Designing a nanobody against a Clostridioides difficile peptidase dimerization domain

This site posed a problem of mixed chemistry. A helix presented small and nonpolar side chains beside glutamates, an aspartate and a lysine, while the neighbouring loop was rich in proline. A binder had to cover the nonpolar surface while accommodating the charges around it. The target was a peptidase dimerization domain-containing protein from Clostridioides difficile, possibly just one domain of it, and the binder was a 112-residue nanobody (VHH).

Target sequence: MVVETFGKPAHSANPEKGVNAVYKMASVIQKIQQLVPPTHPVLGDGILVLTDIKSSPYPGASVVPDYCKATFDRRLLVGETREGVLAPIQALLDEMMKEDPELNAKVSYA

Starting binder: EVQLVESGGGLVQAGGSLRLSCVASGIDLEYSFMAWYRQPPGNERDWVATIFKSSTYYADSVKGRFTVSRDNAKNTLYLQMNSLEPEDTATYYCWDFNRGIWGQGTLVTVSS

Predicted structure:
Amino acid sequence: MVVETFGKPAHSANPEKGVNAVYKMASVIQKIQQLVPPTHPVLGDGILVLTDIKSSPYPGASVVPDYCKATFDRRLLVGETREGVLAPIQALLDEMMKEDPELNAKVSYA
Amino acid sequence: EVQLVESGGGLVQAGGSLRLSCVASGIDLEYSFMAWYRQPPGNERDWVATIFKSSTYYADSVKGRFTVSRDNAKNTLYLQMNSLEPEDTATYYCWDFNRGIWGQGTLVTVSS
């Protein structure tokens, strides 16, 4: 499962002229961390684990980054669909974007 | 301390309708990520619908036939199921993504 945030580039000396995709991702990651994936009564707990985060440009040099990507490992229950796995994450992102007009984020299966 | 109690299941003929309820205690559904899942006899649980605030999402197999909703005053989650088919026969569960809690389930049987 992949989450992407999009920002606006600027020189790091004038960060207010940009939108920092890494800071936006940090907010998203904290909210996702509060979710508990469904469990199987016999097979045990589901998994929703942040496994990687990378900004662009990387490594950054005096630039407010305009792109950030995070990868999550999410173990499926048998019979779960791609839509069912993404739905709670998409709902979270939609509500966060309503509250923060500078947040531009999406979730997908890579 | 958190409890989810489903009700409204029963026997219904194909083409009929049912409304399921999930009454919550110990949480505020207005600020909770909630879902409906179903477990057909002899099969695994399948995702049906998700609701958070004003956002709703549906599995393709139920889209246009099922509607998830919430009554904040009653702290109750609903699943309106229309145009029911035998393939909709399952035990239906509500799920709280914030706490990782299932209800006990309610059985829906759709006869042809």

Every structure and binding outcome here was computed, and none was measured. Numbering runs sequentially along each chain and follows no antibody scheme. All changes were made in the binder.

At the start, the binder's CDR2 lay along the target helix from Ala87 to Lys98, with framework Trp47 against the beginning of that helix. In CDR1, Phe33 touched target Leu35 and Leu92, and in CDR3, Phe97 rested on target Pro88.

1. Phe52→His, in CDR2, probably caused a large loss in affinity. The phenylalanine had packed against target Ala91 and Glu95, whereas the histidine mutant could not be placed on the target with confidence. A smaller, more polar ring may have covered this part of the helix poorly, though no reliable contacts were available to confirm that. Phe52 stayed.

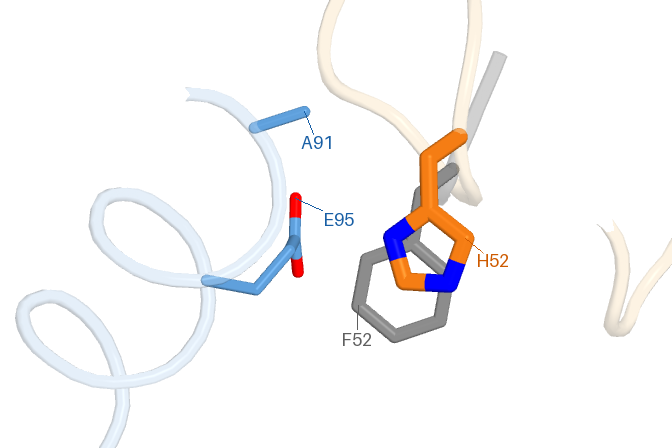
Phe52→His beside target Ala91 and Glu95, with the old side chain gray, the new one orange and target residues blue. In every panel, a dashed line is a polar contact in that particular model; the text goes by what most predictions agree on, which may be fewer bonds.

2. Swapping in Ser54→Glu, in CDR2, left a predicted stronger binder. The serine had hydrogen-bonded to target Lys98, while the glutamate made a backbone hydrogen bond to target Glu95. An acid near a lysine might be favorable, but no salt bridge appeared, so the contacts did not clearly explain the gain. This mutant became the running best.

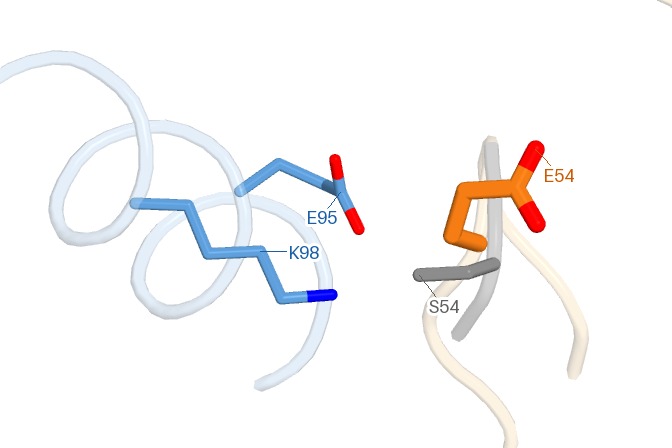
Ser54→Glu with target Glu95 and Lys98.

3. Tyr57→Ile in CDR2 with Phe97→Trp in CDR3 yielded a binder predicted to grip more firmly than the running best. Isoleucine gave up the tyrosine's hydrogen bond to target Asp94, kept the packing on Gln90 and Ala91, and added Ala87. Phe97 had touched target Pro88 and Ile89; tryptophan kept Pro88 and spread across the loop from Leu35 to Pro38. Binder Glu54 and Ser55 also gained hydrogen bonds to target Lys98. A broad ring suits a proline-rich surface, but the contributions of the two changes could not be separated. Both were carried forward.

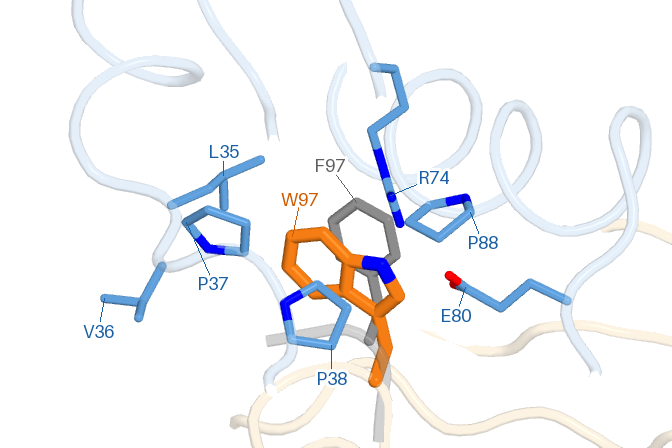
Phe97→Trp with target Leu35, Val36, Pro37, Pro38, Arg74, Glu80 and Pro88.

4. The reversal Glu54→Ser probably made no real difference to affinity. Serine kept the backbone hydrogen bonds to target Glu95 and Lys98 and added side-chain bonds to both. Elsewhere, binder Tyr37 lost touch with target Glu80, and binder Trp97 with target Pro37. Glutamate's earlier advantage therefore seemed to depend on the surrounding design. The running best kept Glu54.

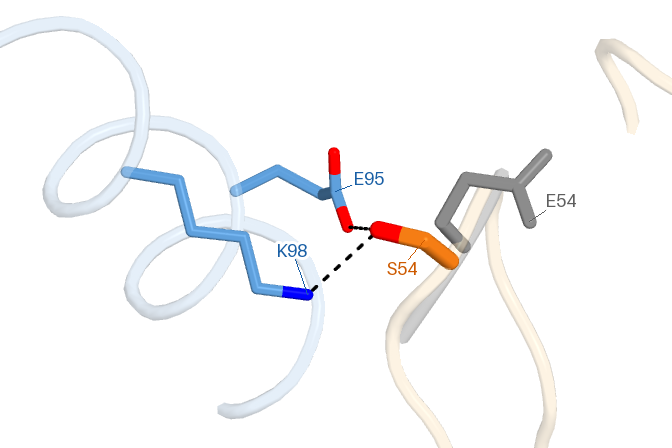
Glu54→Ser with target Glu95 and Lys98.

5. Swapping in Phe52→Tyr and the CDR3 change Trp95→Tyr gave a binder expected to be stronger. Tyr52 covered target Ala91, Leu92 and Glu95 just as phenylalanine had. Binder Tyr95 gave up the tryptophan's contact with target Pro38, but stayed against Glu80 and hydrogen-bonded to it, while binder Trp97 slipped off target Pro37. The new polar contact may have helped, though neither change was tested alone. The pair entered the running best.

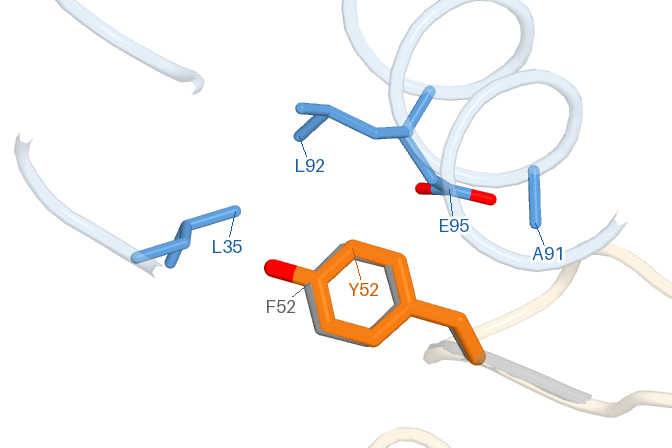
Phe52→Tyr with target Leu35, Ala91, Leu92 and Glu95.

6. Ile57→Tyr yielded a mutant with a weaker predicted grip than the running best. Tyrosine retained the packing on target Ala87, Gln90 and Ala91 and restored the hydrogen bond to Asp94, but the whole binder shifted. Its Glu44 reached target His40 and Gly79, and its Lys53 formed a salt bridge with target Glu99. Meanwhile, binder Tyr37 and Thr50 lost their packing on target Glu80 and Pro88, respectively, and binder Tyr95 lost its hydrogen bond to Glu80. Those losses apparently outweighed the new bonds, and Ile57 was retained.

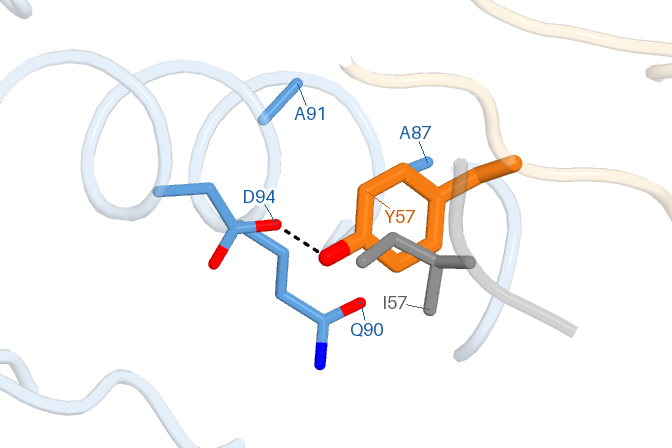
Ile57→Tyr with target Ala87, Gln90, Ala91 and Asp94.

7. Tyr52→Lys with Ile57→Phe probably brought a large drop in affinity. Lysine remained against target Glu95, without a salt bridge, and no longer covered Ala91 or Leu92. Phe57 added target Asp94 to the isoleucine's contacts. The binder shifted again, drawing its Glu44 toward target Val78 and Gly79 and lifting its Thr50 off target Pro88. Together with the histidine mutant, this suggested that position 52 needed a large, mostly nonpolar ring, although Phe57 may have shared the blame. Neither change was kept.

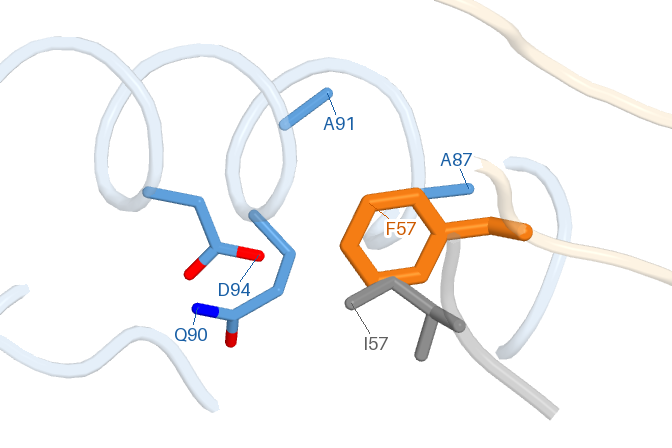
Ile57→Phe with target Ala87, Gln90, Ala91 and Asp94.

8. Swapping in Phe33→Ile, Lys53→Arg and Ile57→Tyr left a binder predicted to be stronger. In CDR1, Ile33 kept target Leu35 and Pro88 but released Leu92. In CDR2, Arg53 stayed against target Glu95 and added a salt bridge to Glu99, while Tyr57 again hydrogen-bonded to target Asp94. As the binder shifted, its Tyr95 left target Glu80 to bond with the backbone of Val36, and its Glu44 engaged target His40 and Val78. Since Tyr57 alone had been unfavorable, the gain presumably depended on one or both accompanying changes; a smaller residue at 33 may have let the shifted binder settle. All three were carried forward.

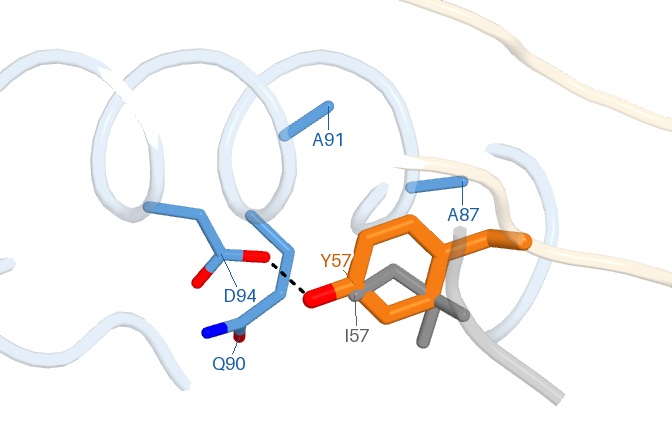
Ile57→Tyr with target Ala87, Gln90, Ala91 and Asp94.

9. Arg53→Ile with Tyr95→Leu yielded a binder modelled to hold the target less firmly. Isoleucine still touched target Glu95 but could not form the salt bridge to Glu99. Leucine still touched target Pro38 but had no hydroxyl for the backbone of Val36 and Pro37. Binder Trp97 also lost its packing on Val36, although framework Trp102 gained a bond to the target's Thr39 backbone. Either missing polar interaction could have accounted for the decline, and the running best stood.

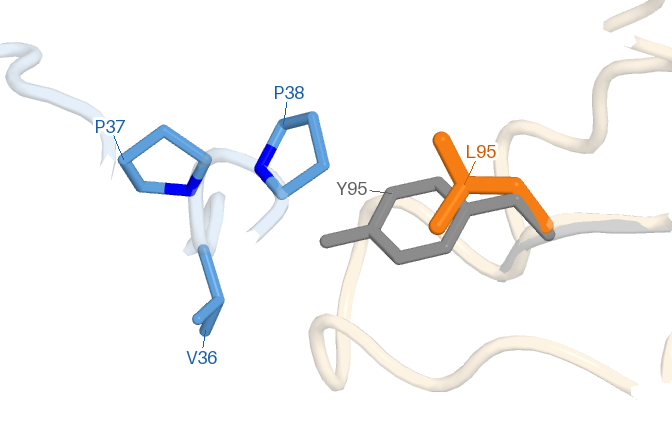
Tyr95→Leu with target Val36, Pro37 and Pro38.

10. Ser55→Asp in CDR2 with Trp97→Met probably cost a great deal of affinity. Serine had fitted against target Ala91 and Glu95 and hydrogen-bonded to the latter. Aspartate formed a salt bridge with target Lys98 but brought negative charge close to Asp94 and Glu95. Methionine kept the backbone-to-backbone bond with target Val36 and picked up Leu35, yet left Pro37 and Pro38 uncovered. Charge repulsion and reduced loop coverage were both plausible causes. Both changes were discarded.

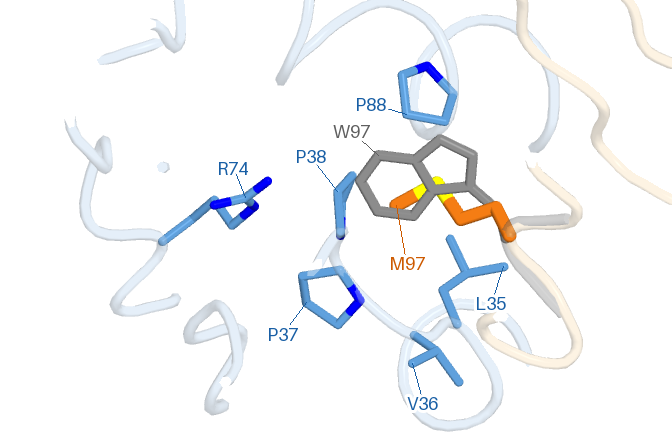
Trp97→Met with target Leu35, Val36, Pro37, Pro38, Arg74 and Pro88.

11. Swapping in Tyr57→Phe and Tyr95→Ser left a far weaker binder in the prediction. Phenylalanine preserved the helix packing but lost the hydrogen bond to target Asp94. Serine only grazed target Pro38, its hydroxyl evidently too close to its own backbone to reach the loop as tyrosine's had. The bond from binder Glu44 to target His40 and the salt bridge from binder Arg53 to target Glu99 also disappeared, so the disruption extended beyond the changed positions. Both tyrosines stayed.

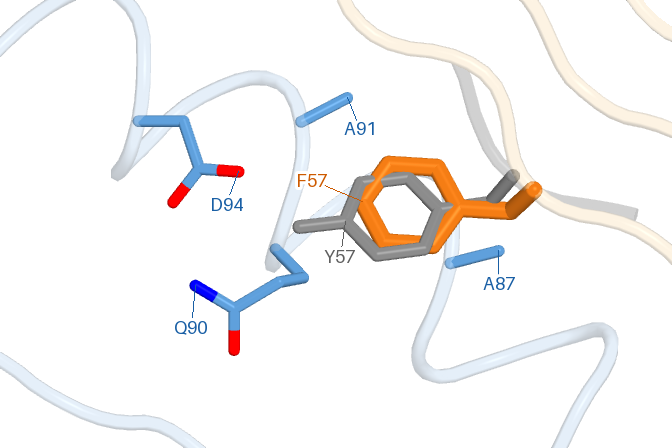
Tyr57→Phe with target Ala87, Gln90, Ala91 and Asp94.

12. Glu54→Tyr with Trp97→Ile yielded a weaker computed grip than the running best. Tyr54 made the same backbone hydrogen bond to target Glu95 as glutamate had. Isoleucine kept target Pro88 and the backbone bond to Val36 and gained Leu35, but lost the tryptophan's packing across Val36, Pro37 and Pro38. Binder Ile33 came off Leu35, while binder Tyr37 reached Pro38. The echo of the methionine mutant pointed toward position 97, without isolating it. Neither change was adopted.

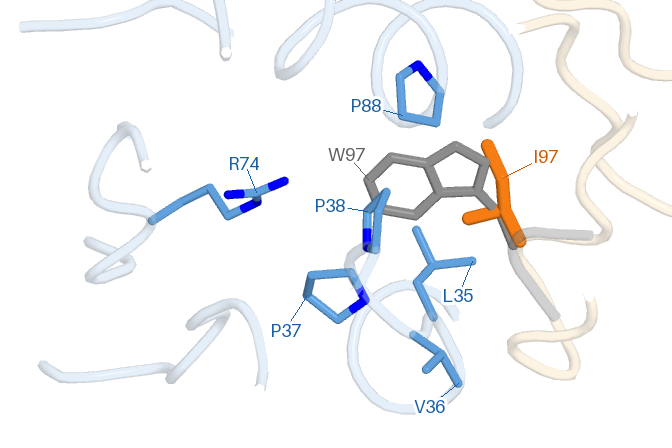
Trp97→Ile with target Leu35, Val36, Pro37, Pro38, Arg74 and Pro88.

13. Glu30→Asp, in CDR1, probably had no real effect on affinity. Neither residue made lasting contact with the target, so shortening the side chain while keeping its charge presumably left the interface undisturbed. Glu30 remained.

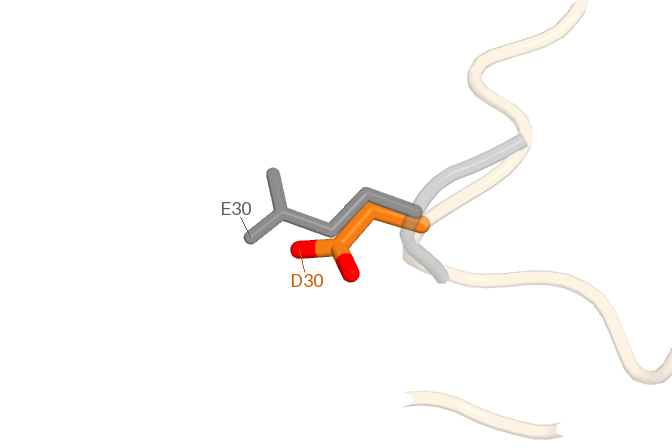
Glu30→Asp, with no target residue near enough to be drawn.

14. Swapping in Ile33→Val left a binder predicted to be about equally good. Valine kept target Leu35 and Pro88 and also touched Leu92, while binder Trp97 picked up Leu35. This nonpolar patch seemed to accept either branched side chain. The running best kept Ile33.

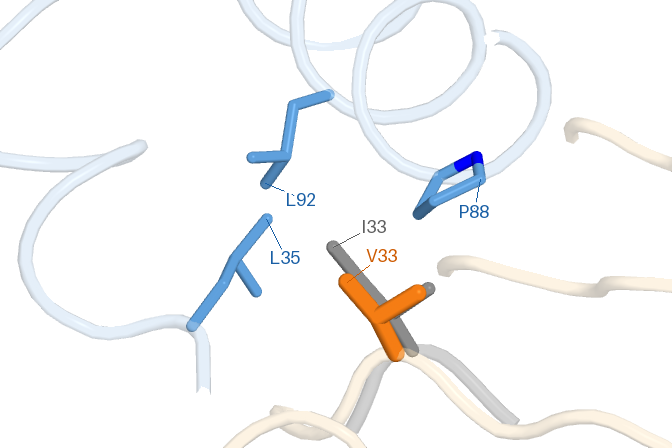
Ile33→Val with target Leu35, Pro88 and Leu92.

15. Tyr57→Arg with Tyr95→Leu yielded a binder expected to grip far less firmly. Arginine formed a salt bridge with target Asp94 and still touched Gln90, but uncovered Ala87 and Ala91. Leucine this time made no persistent contact. Binder Trp97 lost its backbone bond to target Val36, and binder Glu44 left target His40 and Val78. The new salt bridge apparently could not compensate for loosening at both helix and loop, and the mutant was dropped.

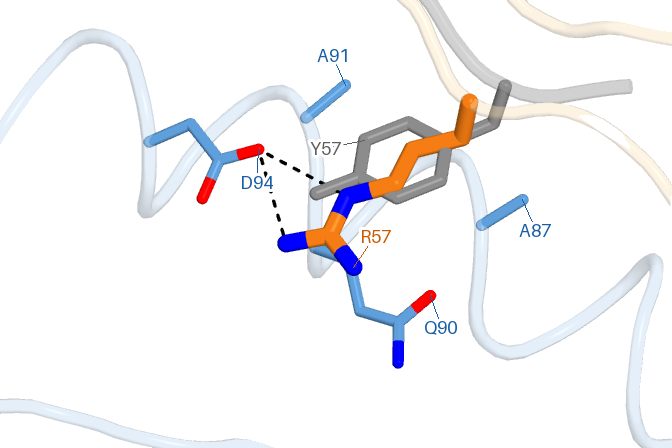
Tyr57→Arg with target Ala87, Gln90, Ala91 and Asp94.

16. Ser32→Asn, Glu54→Thr and Tyr95→Trp together probably caused a large loss in affinity. Position 32, in CDR1, had no stable target contact before or after. Threonine kept the backbone bond to target Glu95 and added hydrogen bonds to Glu95 and Lys98, though binder Ser55 lost its packing on Glu95. Tryptophan lay against target Pro37 and Pro38 without the tyrosine's bonds to the loop backbone. That loss was a reasonable suspect, but the other changes could not be excluded. None was kept.

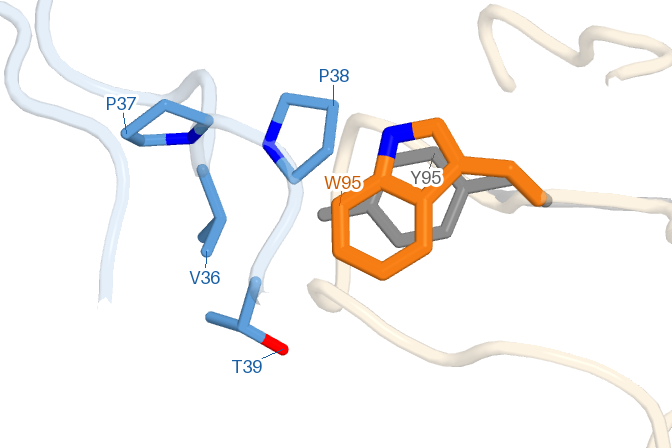
Tyr95→Trp with target Val36, Pro37, Pro38 and Thr39.

The best design overall was mutant 8, which had a confidently modelled interface and was predicted to bind far better than the starting nanobody. It carried Phe33→Ile, Phe52→Tyr, Lys53→Arg, Ser54→Glu, Trp95→Tyr and Phe97→Trp, with position 57 back at its original tyrosine.

Final binder: EVQLVESGGGLVQAGGSLRLSCVASGIDLEYSIMAWYRQPPGNERDWVATIYRESTYYADSVKGRFTVSRDNAKNTLYLQMNSLEPEDTATYYCYDWNRGIWGQGTLVTVSS

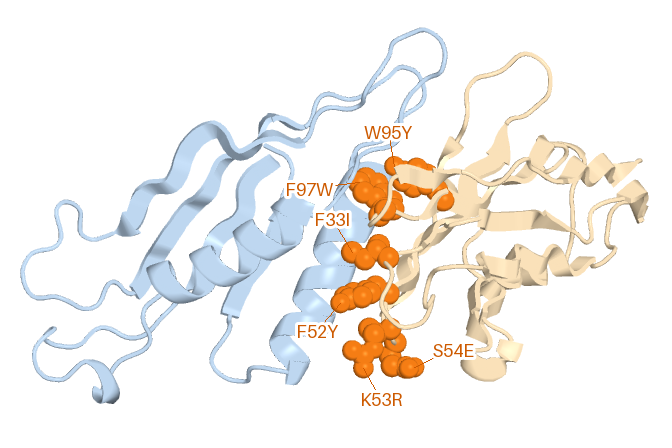
The whole final complex, with the target pale blue, the binder pale orange and side chains that differ from the start as orange spheres.

Along the target helix, the predictions favored nonpolar coverage edged with polar contacts. They favored tyrosine or phenylalanine at binder position 52, over target Ala91 and Leu92, and isoleucine or valine at 33, against target Leu35 and Pro88. The best design also placed Arg53 toward target Glu99 and a small, neutral Ser55 against target Glu95. Its Tyr57 covered target Ala87 and Ala91 and bonded to Asp94, but improved on isoleucine only alongside the changes at 33 and 53. Position 54 accepted glutamate or serine. Binder Glu44, Trp47 and Thr50 contributed contacts but were never varied.

At the target's Val36 to Pro38 loop, the predictions favored a broad tryptophan at binder position 97 and a tyrosine at 95, long enough to hydrogen-bond to the backbone. That evidence came from combined changes, as did most of the warnings. The predictions argued against histidine or lysine at 52, an acid at 55 beside target Asp94 and Glu95, smaller aliphatic residues at 97, and replacing Tyr95. They also argued against giving up packing to obtain a salt bridge, since both the Asp55 and Arg57 mutants gained one and were still predicted to bind far more weakly.